Scientist: The target is a CinA family protein from Aliikangiella.

Target sequence: MQKIVSQLSVRLIFKQLKVATVESCTGGFIGKALTDQAGSSQWFAGGLITYTNESKTQLADVAPDLIEKYGAVSLEVADAMARGAQRHFPGCVSVAVTGVAGPDGGTPDKPVGTVCIATCLNGRVNAKKFLFEGNREQVRESTVDQALEMVLADIEKK

Starting binder: SHGNLTPGEQRELERITRRQSRTLLRIAKAMTIRQMENTIEAVEDFIEDFRDNEPVARIRERLLRGLKRILREAKAQ

Co-folded model of the target and the binder:
Amino acid sequence: MQKIVSQLSVRLIFKQLKVATVESCTGGFIGKALTDQAGSSQWFAGGLITYTNESKTQLADVAPDLIEKYGAVSLEVADAMARGAQRHFPGCVSVAVTGVAGPDGGTPDKPVGTVCIATCLNGRVNAKKFLFEGNREQVRESTVDQALEMVLADIEKK
Amino acid sequence: SHGNLTPGEQRELERITRRQSRTLLRIAKAMTIRQMENTIEAVEDFIEDFRDNEPVARIRERLLRGLKRILREAKAQ
């Protein structure tokens, strides 16, 4: 977590690029990780905490029909969340996470530990679905690590 | 690195590199020792990515020396 933030901060500074976040299950933990290091206004633009389905619509412009059709924990909703951040934080790389951190809330199709993560940069979205092991805190920590890795991959693309 | 740069693109890259190096040196003064160490490692990895661009590499080497100086001073306190 700390080492990946240092790698990100250096590259973001030199690319004159900032990260914006849209967090659900992580509750602000990605923003915390990005701001634990001094100087974070140089690489962190801000974020949305879209914890409820209503807030995903209100803050990130996620269509209610999309949530109804695919569920809040889906590649489609993660994609929409990442795109929604772009209107608020134009020119940034955005990262969105939505998942089931547990201990409750899992279903057979989306068990506890299911997390969808999407990044958006220059109109291009990458979205991936993960099944993380562990308790609520471990799922949230794994989500932060993987979200930051996906941002790093996007800004390092050849 | 990707592709060859025009002279204008090279000048712009050098300008950005110098400016952002100054920014990072300023920020580093407020970092913890662990953050400085991680930042130095990140800069070393970043220099490796641009080794073929000698003017940019020289600017980043100066940055790296500056960061190491700041770290040594912080450890001496």
């Amino acid at each position: 977590m700390q080492k990946i933030v240092s790698q990100l901060s250096v590259r973001l500074i030199f690319k004159q690029l900032k990260v914006a976040t849209v967090e659900s299950c992580t509750g602000g933990f990605i923003g915390k990780a990005l701001t634990d290091q001094a100087g974070s206004s140089q690489w962190f633009a801000g974020g949305l905490i879209t914890y409820t389905n209503e807030s995903k619509t209100q803050l990130a412009d996620v269509a209610p029909d999309l949530i109804e059709k695919y569920g809040a924990v889906s590649l489609e909703v993660a994609d929409a969340m990442a795109r929604g951040a772009q209107r608020h934080f134009p020119g940034c790389v955005s990262v969105a996470v939505t998942g089931v951190a547990g201990p409750d809330g899992g279903t057979p199709d989306k068990p506890v530990g299911t997390v969808c993560i999407a990044t958006c940069l220059n109109g291009r979205v990458n979205a991936k679905k993960f099944l993380f092991e562990g308790n609520r805190e471990q799922v949230r920590e794994s989500t932060v690590d993987q979200a930051l890795e996906m941002v790093l991959a996007d800004i390092e693309k050849k | 690195s990707h592709g060859n740069l025009t002279p204008g693109e090279q000048r712009e890259l050098e300008r950005i590199t110098r400016r952002q190096s100054r920014t990072l040196l300023r920020i580093a003064k407020a970092m913890t020792i662990r953050q400085m160490e991680n930042t130095i490692e990140a800069v070393e990895d970043f220099i490796e990515d641009f080794r073929d661009n000698e003017p940019v590499a020289r600017i980043r080497e100066r940055l790296l020396r500056g960061l190491k100086r700041i770290l040594r001073e912080a450890k001496a306190q």

All structures and binding effects here are computed, not measured, and may be mistaken.

What happens in the first trial, with p.Arg19Tyr and p.Asn38Asp? The binder's Arg19, in helix 1, hydrogen-bonds to target Gln16, while Asn38, in helix 2, grazes target Gln2, Lys3 and Ser6.

Colleague: The pair scores level with the start, which remains the working design. Tyr19 has no lasting contact and Asp38 rests against target Lys3. The binder's Gln20 switches its hydrogen bond from target Ile13's backbone to Gln16, perhaps compensating.

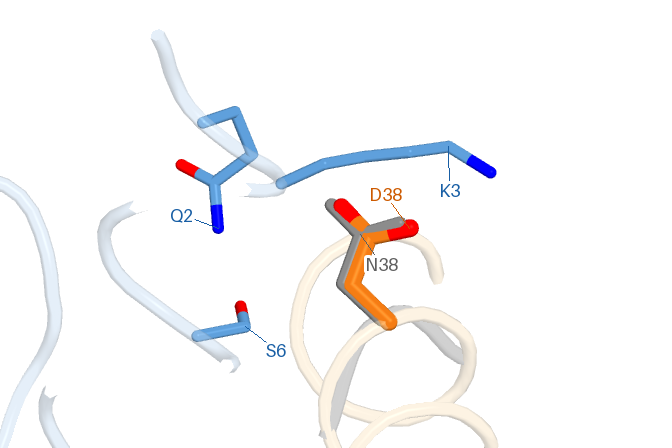
The p.Asn38Asp change near target Gln2, Lys3 and Ser6, with the old side chain gray, the new one orange and target residues blue. Each close-up shows one of several predicted models, with close polar atoms joined by dashes; some don't hold up in repeat predictions, and the text doesn't count them.

Scientist: What about p.Thr17Leu with p.Ala30Lys, in helix 1? Thr17 lies against target Phe14, and Ala30 skims target Ala38.

Colleague: Predicted binding hardly moves, so neither stays. Both contacts persist, though the binder's Asp49 loses its salt bridge to target Arg11.

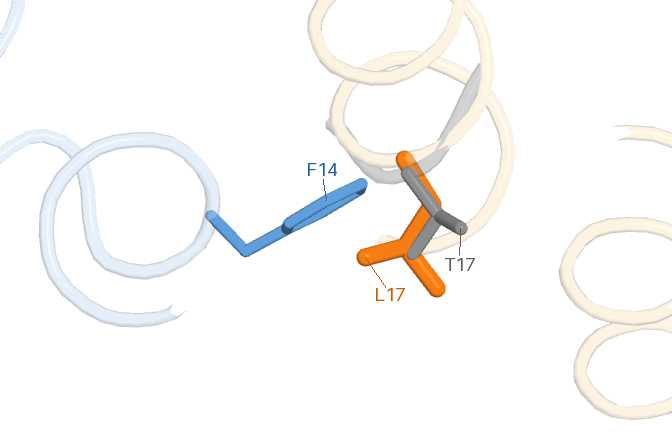
The p.Thr17Leu change beside target Phe14.

Scientist: And p.Arg26Gln with p.Asp49Val? Arg26 brushes target Gln42. Asp49, in helix 2, pairs with target Arg11 but sits near the like-charged Glu156.

Colleague: The prediction is a tie, and both are dropped. Neither new residue holds a contact. Losing an attraction and a repulsion together may cancel out.

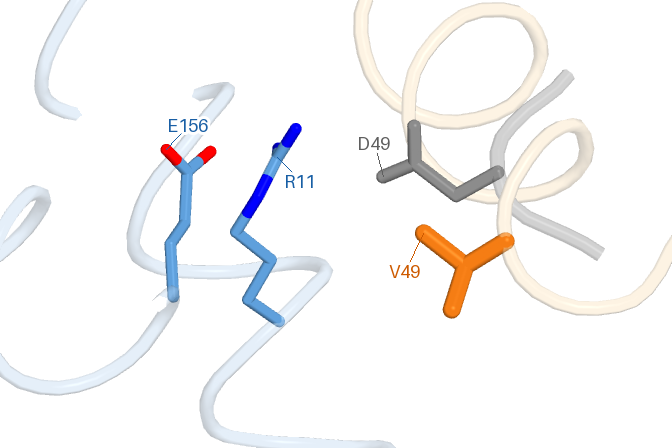
The p.Asp49Val change with target Arg11 and Glu156.

Scientist: How does p.His2Tyr fare? The binder's His2 is in a loop, with no stable target contact.

Colleague: It scores much the same and is left out. Tyrosine finds no partner either.

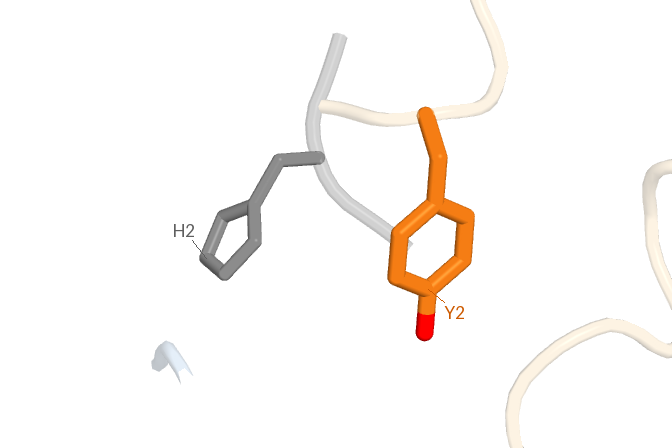
The p.His2Tyr change, with the old binder overlaid on the new pose and no target residue near enough to draw.

Scientist: What of p.Ala30Arg with p.Phe46Tyr? Ala30 just reaches target Ala38, and Phe46, in helix 2, lies across target Val10, Arg11 and Phe14.

Colleague: They come out ahead in the prediction and enter the working design. Arg30 packs against target Ala38, while Tyr46 keeps Arg11 and Phe14. The binder's Gln20 gains a hydrogen bond to Phe14's backbone and Leu24 meets target Ile13 and Phe14, although contacts with target Ser6 and Asp36 go. A closer fit around Phe14 may help, but neither change can take sole credit.

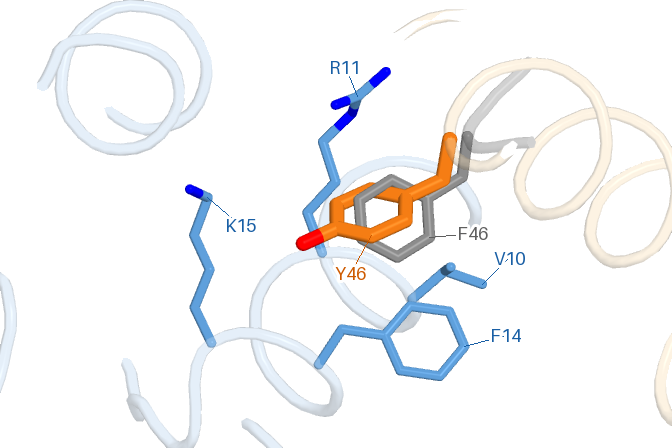
The p.Phe46Tyr change with target Val10, Arg11, Phe14 and Lys15.

Scientist: And p.Arg60Leu, in helix 3, where arginine leans on target Phe14?

Colleague: That is predicted to improve binding, and it joins the working design. Leucine keeps the contact, and an uncharged, greasy side chain probably suits the ring better. The binder's Thr17 regains Phe14 and Tyr46 regains target Val10, while the recent Gln20 and Leu24 gains fade.

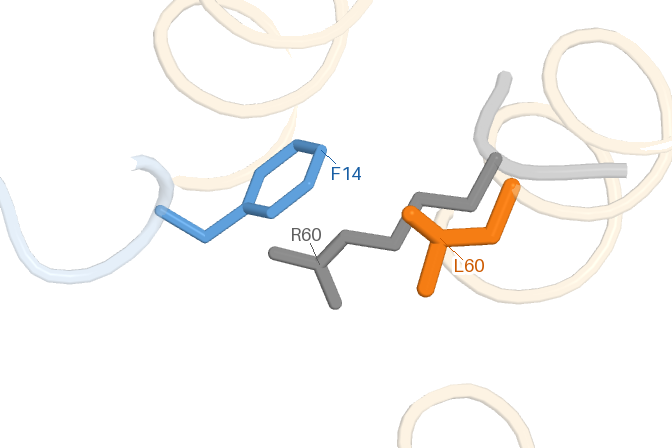
The p.Arg60Leu change beside target Phe14.

Scientist: What does p.Leu60Trp do to that same contact with Phe14?

Colleague: The model rates them alike, so leucine stays. Tryptophan reaches target Val10 as well, but the binder's Tyr46 loses Phe14 and Asp49 loses target Arg11. Extra bulk seems merely to trade contacts.

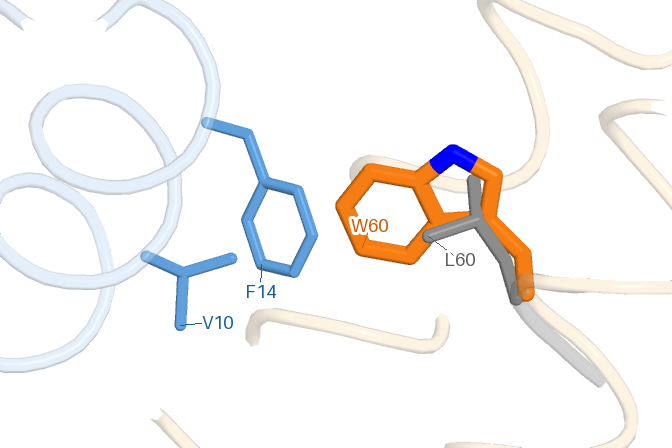
The p.Leu60Trp change with target Val10 and Phe14.

Scientist: How about p.Ile16Phe with p.Leu63Lys? Ile16, in helix 1, touches target Gln16, and Leu63, in helix 3, touches target Phe14.

Colleague: This version is less likely to bind, by the model, and is discarded. Phe16 contacts both target residues, but Lys63 holds neither, and the binder's Thr17 loses Phe14. Putting a charge in the ring's hydrophobic surroundings may be the cost, though crowding by Phe16 could contribute.

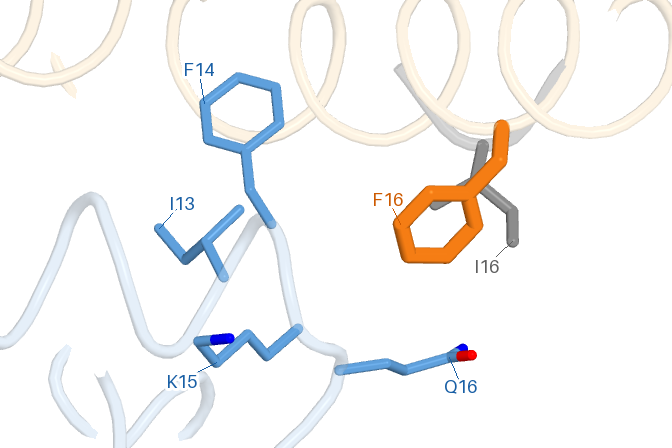
The p.Ile16Phe change with target Ile13, Phe14, Lys15 and Gln16.

Scientist: And p.Ser21Asn with p.Asp45Glu? Ser21, in helix 1, grazes target Phe14, while Asp45, in helix 2, hydrogen-bonds to target Gln7.

Colleague: They score on a par with the working design and aren't kept. Asn21 settles against Phe14, and the longer Glu45 preserves the bond.

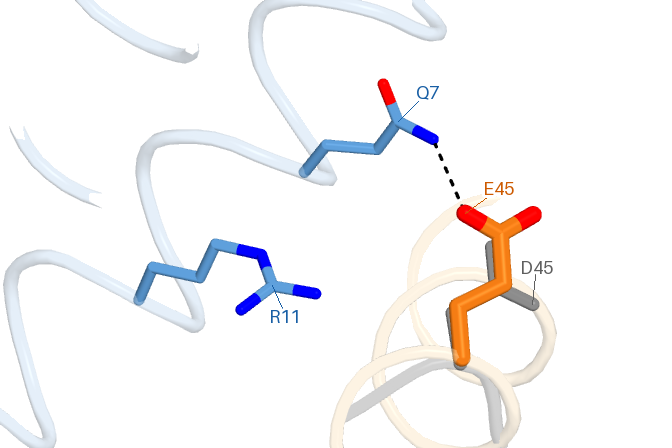
The p.Asp45Glu change with target Gln7 and Arg11.

Scientist: What about p.Leu24Ile? In helix 1, Leu24 now only skims target Val10, Ile13 and Phe14.

Colleague: Predicted binding is unchanged, so leucine remains. Isoleucine sits more firmly on Ile13 and Phe14, but offers much the same chemistry.

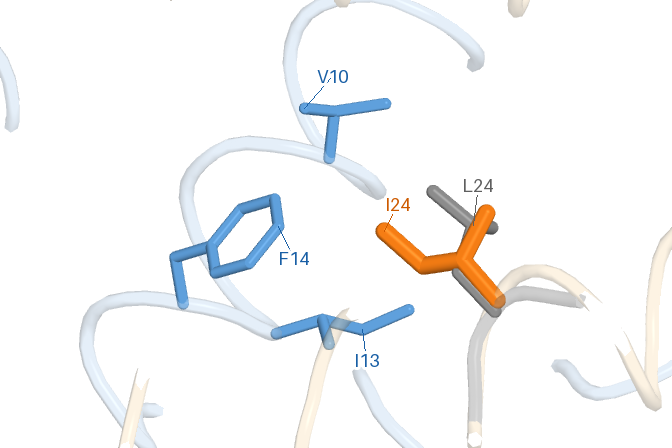
The p.Leu24Ile change with target Val10, Ile13 and Phe14.

Scientist: And p.Ile16Leu, where the binder meets target Gln16?

Colleague: It ties in the prediction, and isoleucine stays. Leucine, being the same size, makes the same contact.

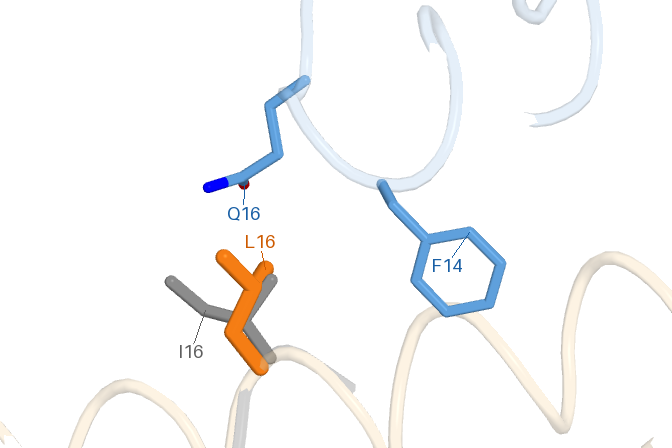
The p.Ile16Leu change with target Phe14 and Gln16.

Scientist: How does p.Asp45His go, given aspartate's hydrogen bond to target Gln7?

Colleague: It scores about even and is set aside. Histidine only brushes target Gln7 and Arg11, so that bond looks dispensable.

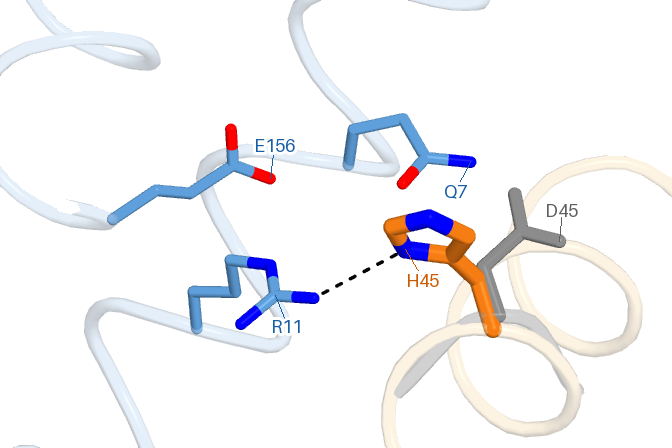
The p.Asp45His change with target Gln7, Arg11 and Glu156.

Scientist: What happens with p.Val43Tyr? Val43, in helix 2, sits against target Val10.

Colleague: It is predicted to impair binding, so valine stays. Tyrosine contacts target Phe14 instead. Along the helix, the binder's Asn38, Ala42 and Asp45 lose target Lys3, Val10 and Gln7, respectively. The ring is probably too large, levering the helices apart.

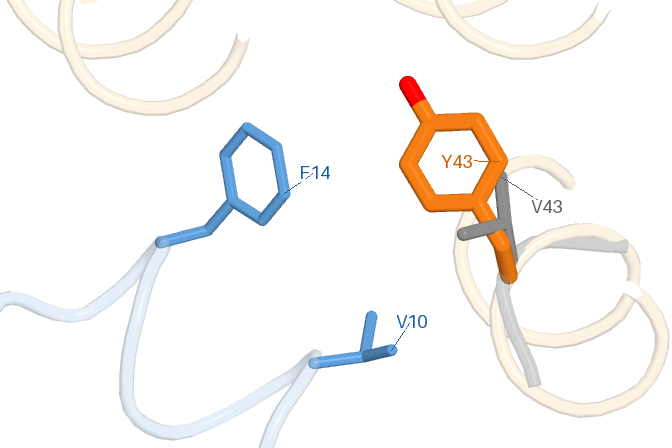
The p.Val43Tyr change with target Val10 and Phe14.

Scientist: And p.Arg30Glu with p.Asp45Asn? Arg30 rests on target Ala38, and Asp45 bonds to target Gln7.

Colleague: The model sees little difference, and neither is adopted. Glu30 scarcely reaches Ala38, while neutral Asn45 keeps the hydrogen bond. Neither original charge appears essential.

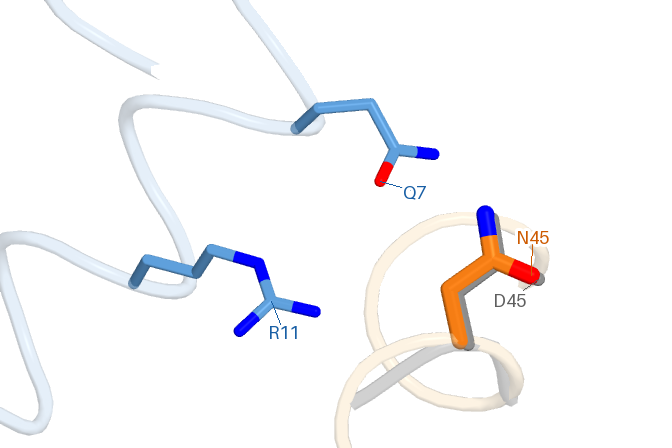
The p.Asp45Asn change with target Gln7 and Arg11.

Scientist: What of p.Leu24Val with p.Asn38Ser? Leu24 lightly touches target Val10, Ile13 and Phe14, and Asn38 lies against target Lys3.

Colleague: Another predicted draw leaves the working design as it is. Val24 packs against Ile13 and Phe14, and Ser38 hydrogen-bonds to target Ser6 and Gln2's backbone. The binder's Glu41 loses its salt bridge to Lys3, possibly offsetting this.

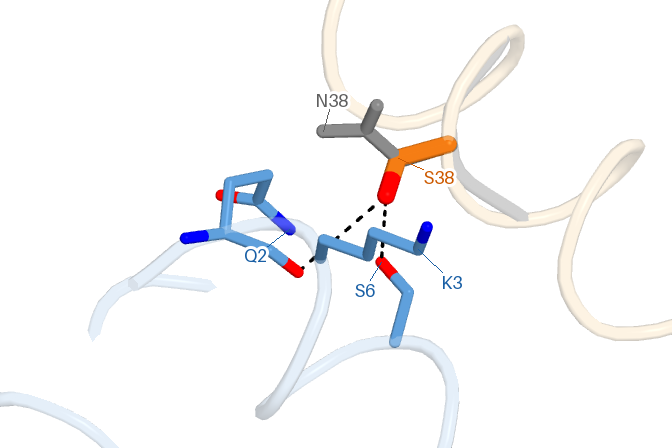
The p.Asn38Ser change with target Gln2, Lys3 and Ser6.

Scientist: And p.Gln20Glu, in helix 1? Gln20 hydrogen-bonds to target Ile13's backbone and touches Ile13, Phe14 and Gln16.

Colleague: It scores neither above nor below, so glutamine stays. Glutamate cannot donate a hydrogen bond to a backbone carbonyl, but it bonds to Gln16 and still covers Ile13 and Phe14, apparently a fair exchange.

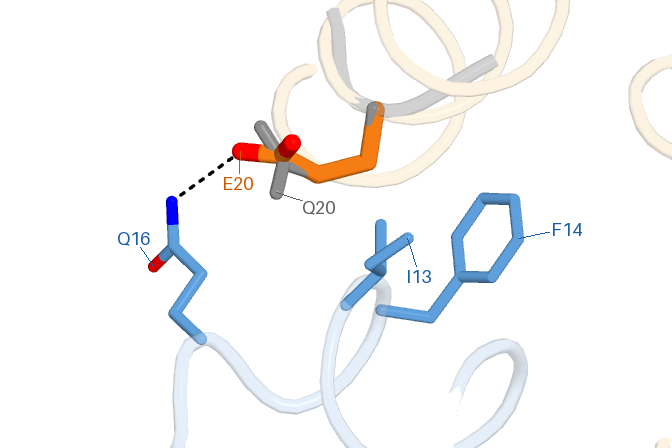
The p.Gln20Glu change with target Ile13, Phe14 and Gln16.

Scientist: How about p.Glu41Asn, in helix 2, where glutamate forms the salt bridge with target Lys3?

Colleague: Predicted binding holds steady, and the change isn't retained. Asparagine loses the bridge and just grazes target Gln7. Water may compete with the charge pair, making it worth little.

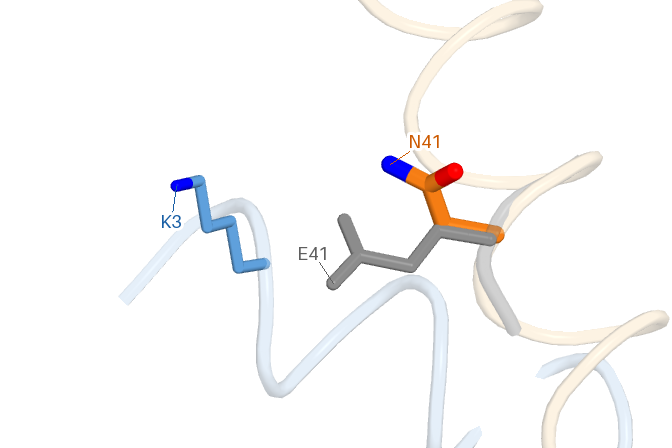
The p.Glu41Asn change near target Lys3.

Scientist: And p.Glu41Phe, at that same salt bridge?

Colleague: That also comes out level in the prediction, so glutamate remains. The ring merely skims target Gln7, while the binder's Asp45 trades Gln7 for a salt bridge with target Arg11. Position 41 seems tolerant.

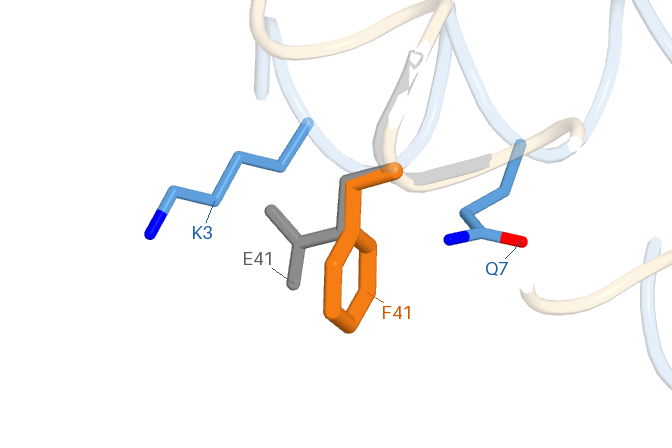
The p.Glu41Phe change with target Lys3 and Gln7.

Scientist: What does p.Arg30Gly do to the contact with target Ala38?

Colleague: The model finds it equivalent, and arginine stays. Glycine hardly reaches Ala38, but the binder's Ile27 picks up target Trp43 and Met31 picks up target Gln37. This hints that Tyr46 mattered more in the earlier pair, though it was never tried alone.

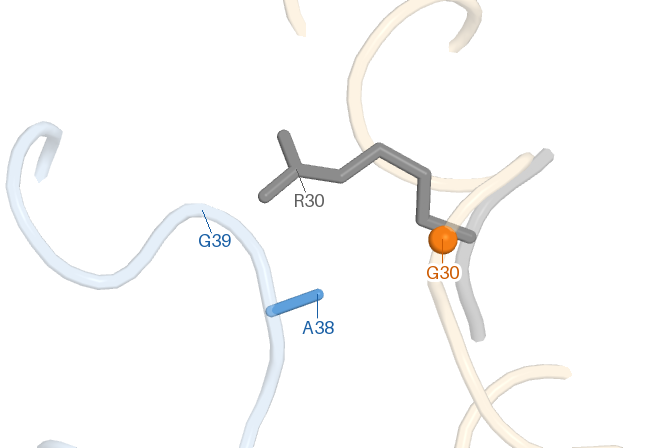
The p.Arg30Gly change with target Ala38 and Gly39.

Scientist: Which design is best overall?

Colleague: The one carrying p.Ala30Arg, p.Phe46Tyr and p.Arg60Leu. It scores above the start, with a confidently predicted interface.

Final binder: SHGNLTPGEQRELERITRRQSRTLLRIAKRMTIRQMENTIEAVEDYIEDFRDNEPVARILERLLRGLKRILREAKAQ

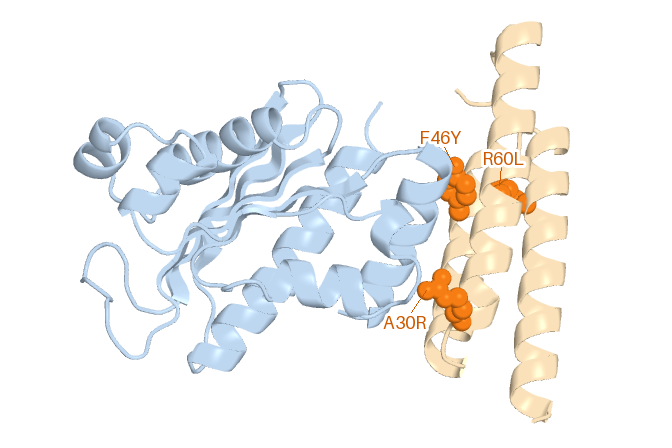
The whole final complex, with the target pale blue, the binder pale orange and side chains that differ from the start as orange spheres.

Scientist: So what does this target want from a binder?

Colleague: The predictions favor hydrophobic cover for the target helix bearing Val10, Ile13 and Phe14. On the binder, that means an aromatic at 46, with tyrosine in the best design, a nonpolar residue at 60, where leucine suffices, and probably leucine at 63. Compact Ala42 and Val43 fit against target Val10, while Thr17 and Gln20 help surround Phe14.

The binder's Thr23 and Ile27 meet target Gln42, but were never varied. Positions 30, 38, 41, 45 and 49 accept varied side chains, and individual hydrogen bonds and salt bridges seem to count for little.

The predictions argue against a bulky ring at 43, arginine at 60, and combining phenylalanine at 16 with lysine at 63.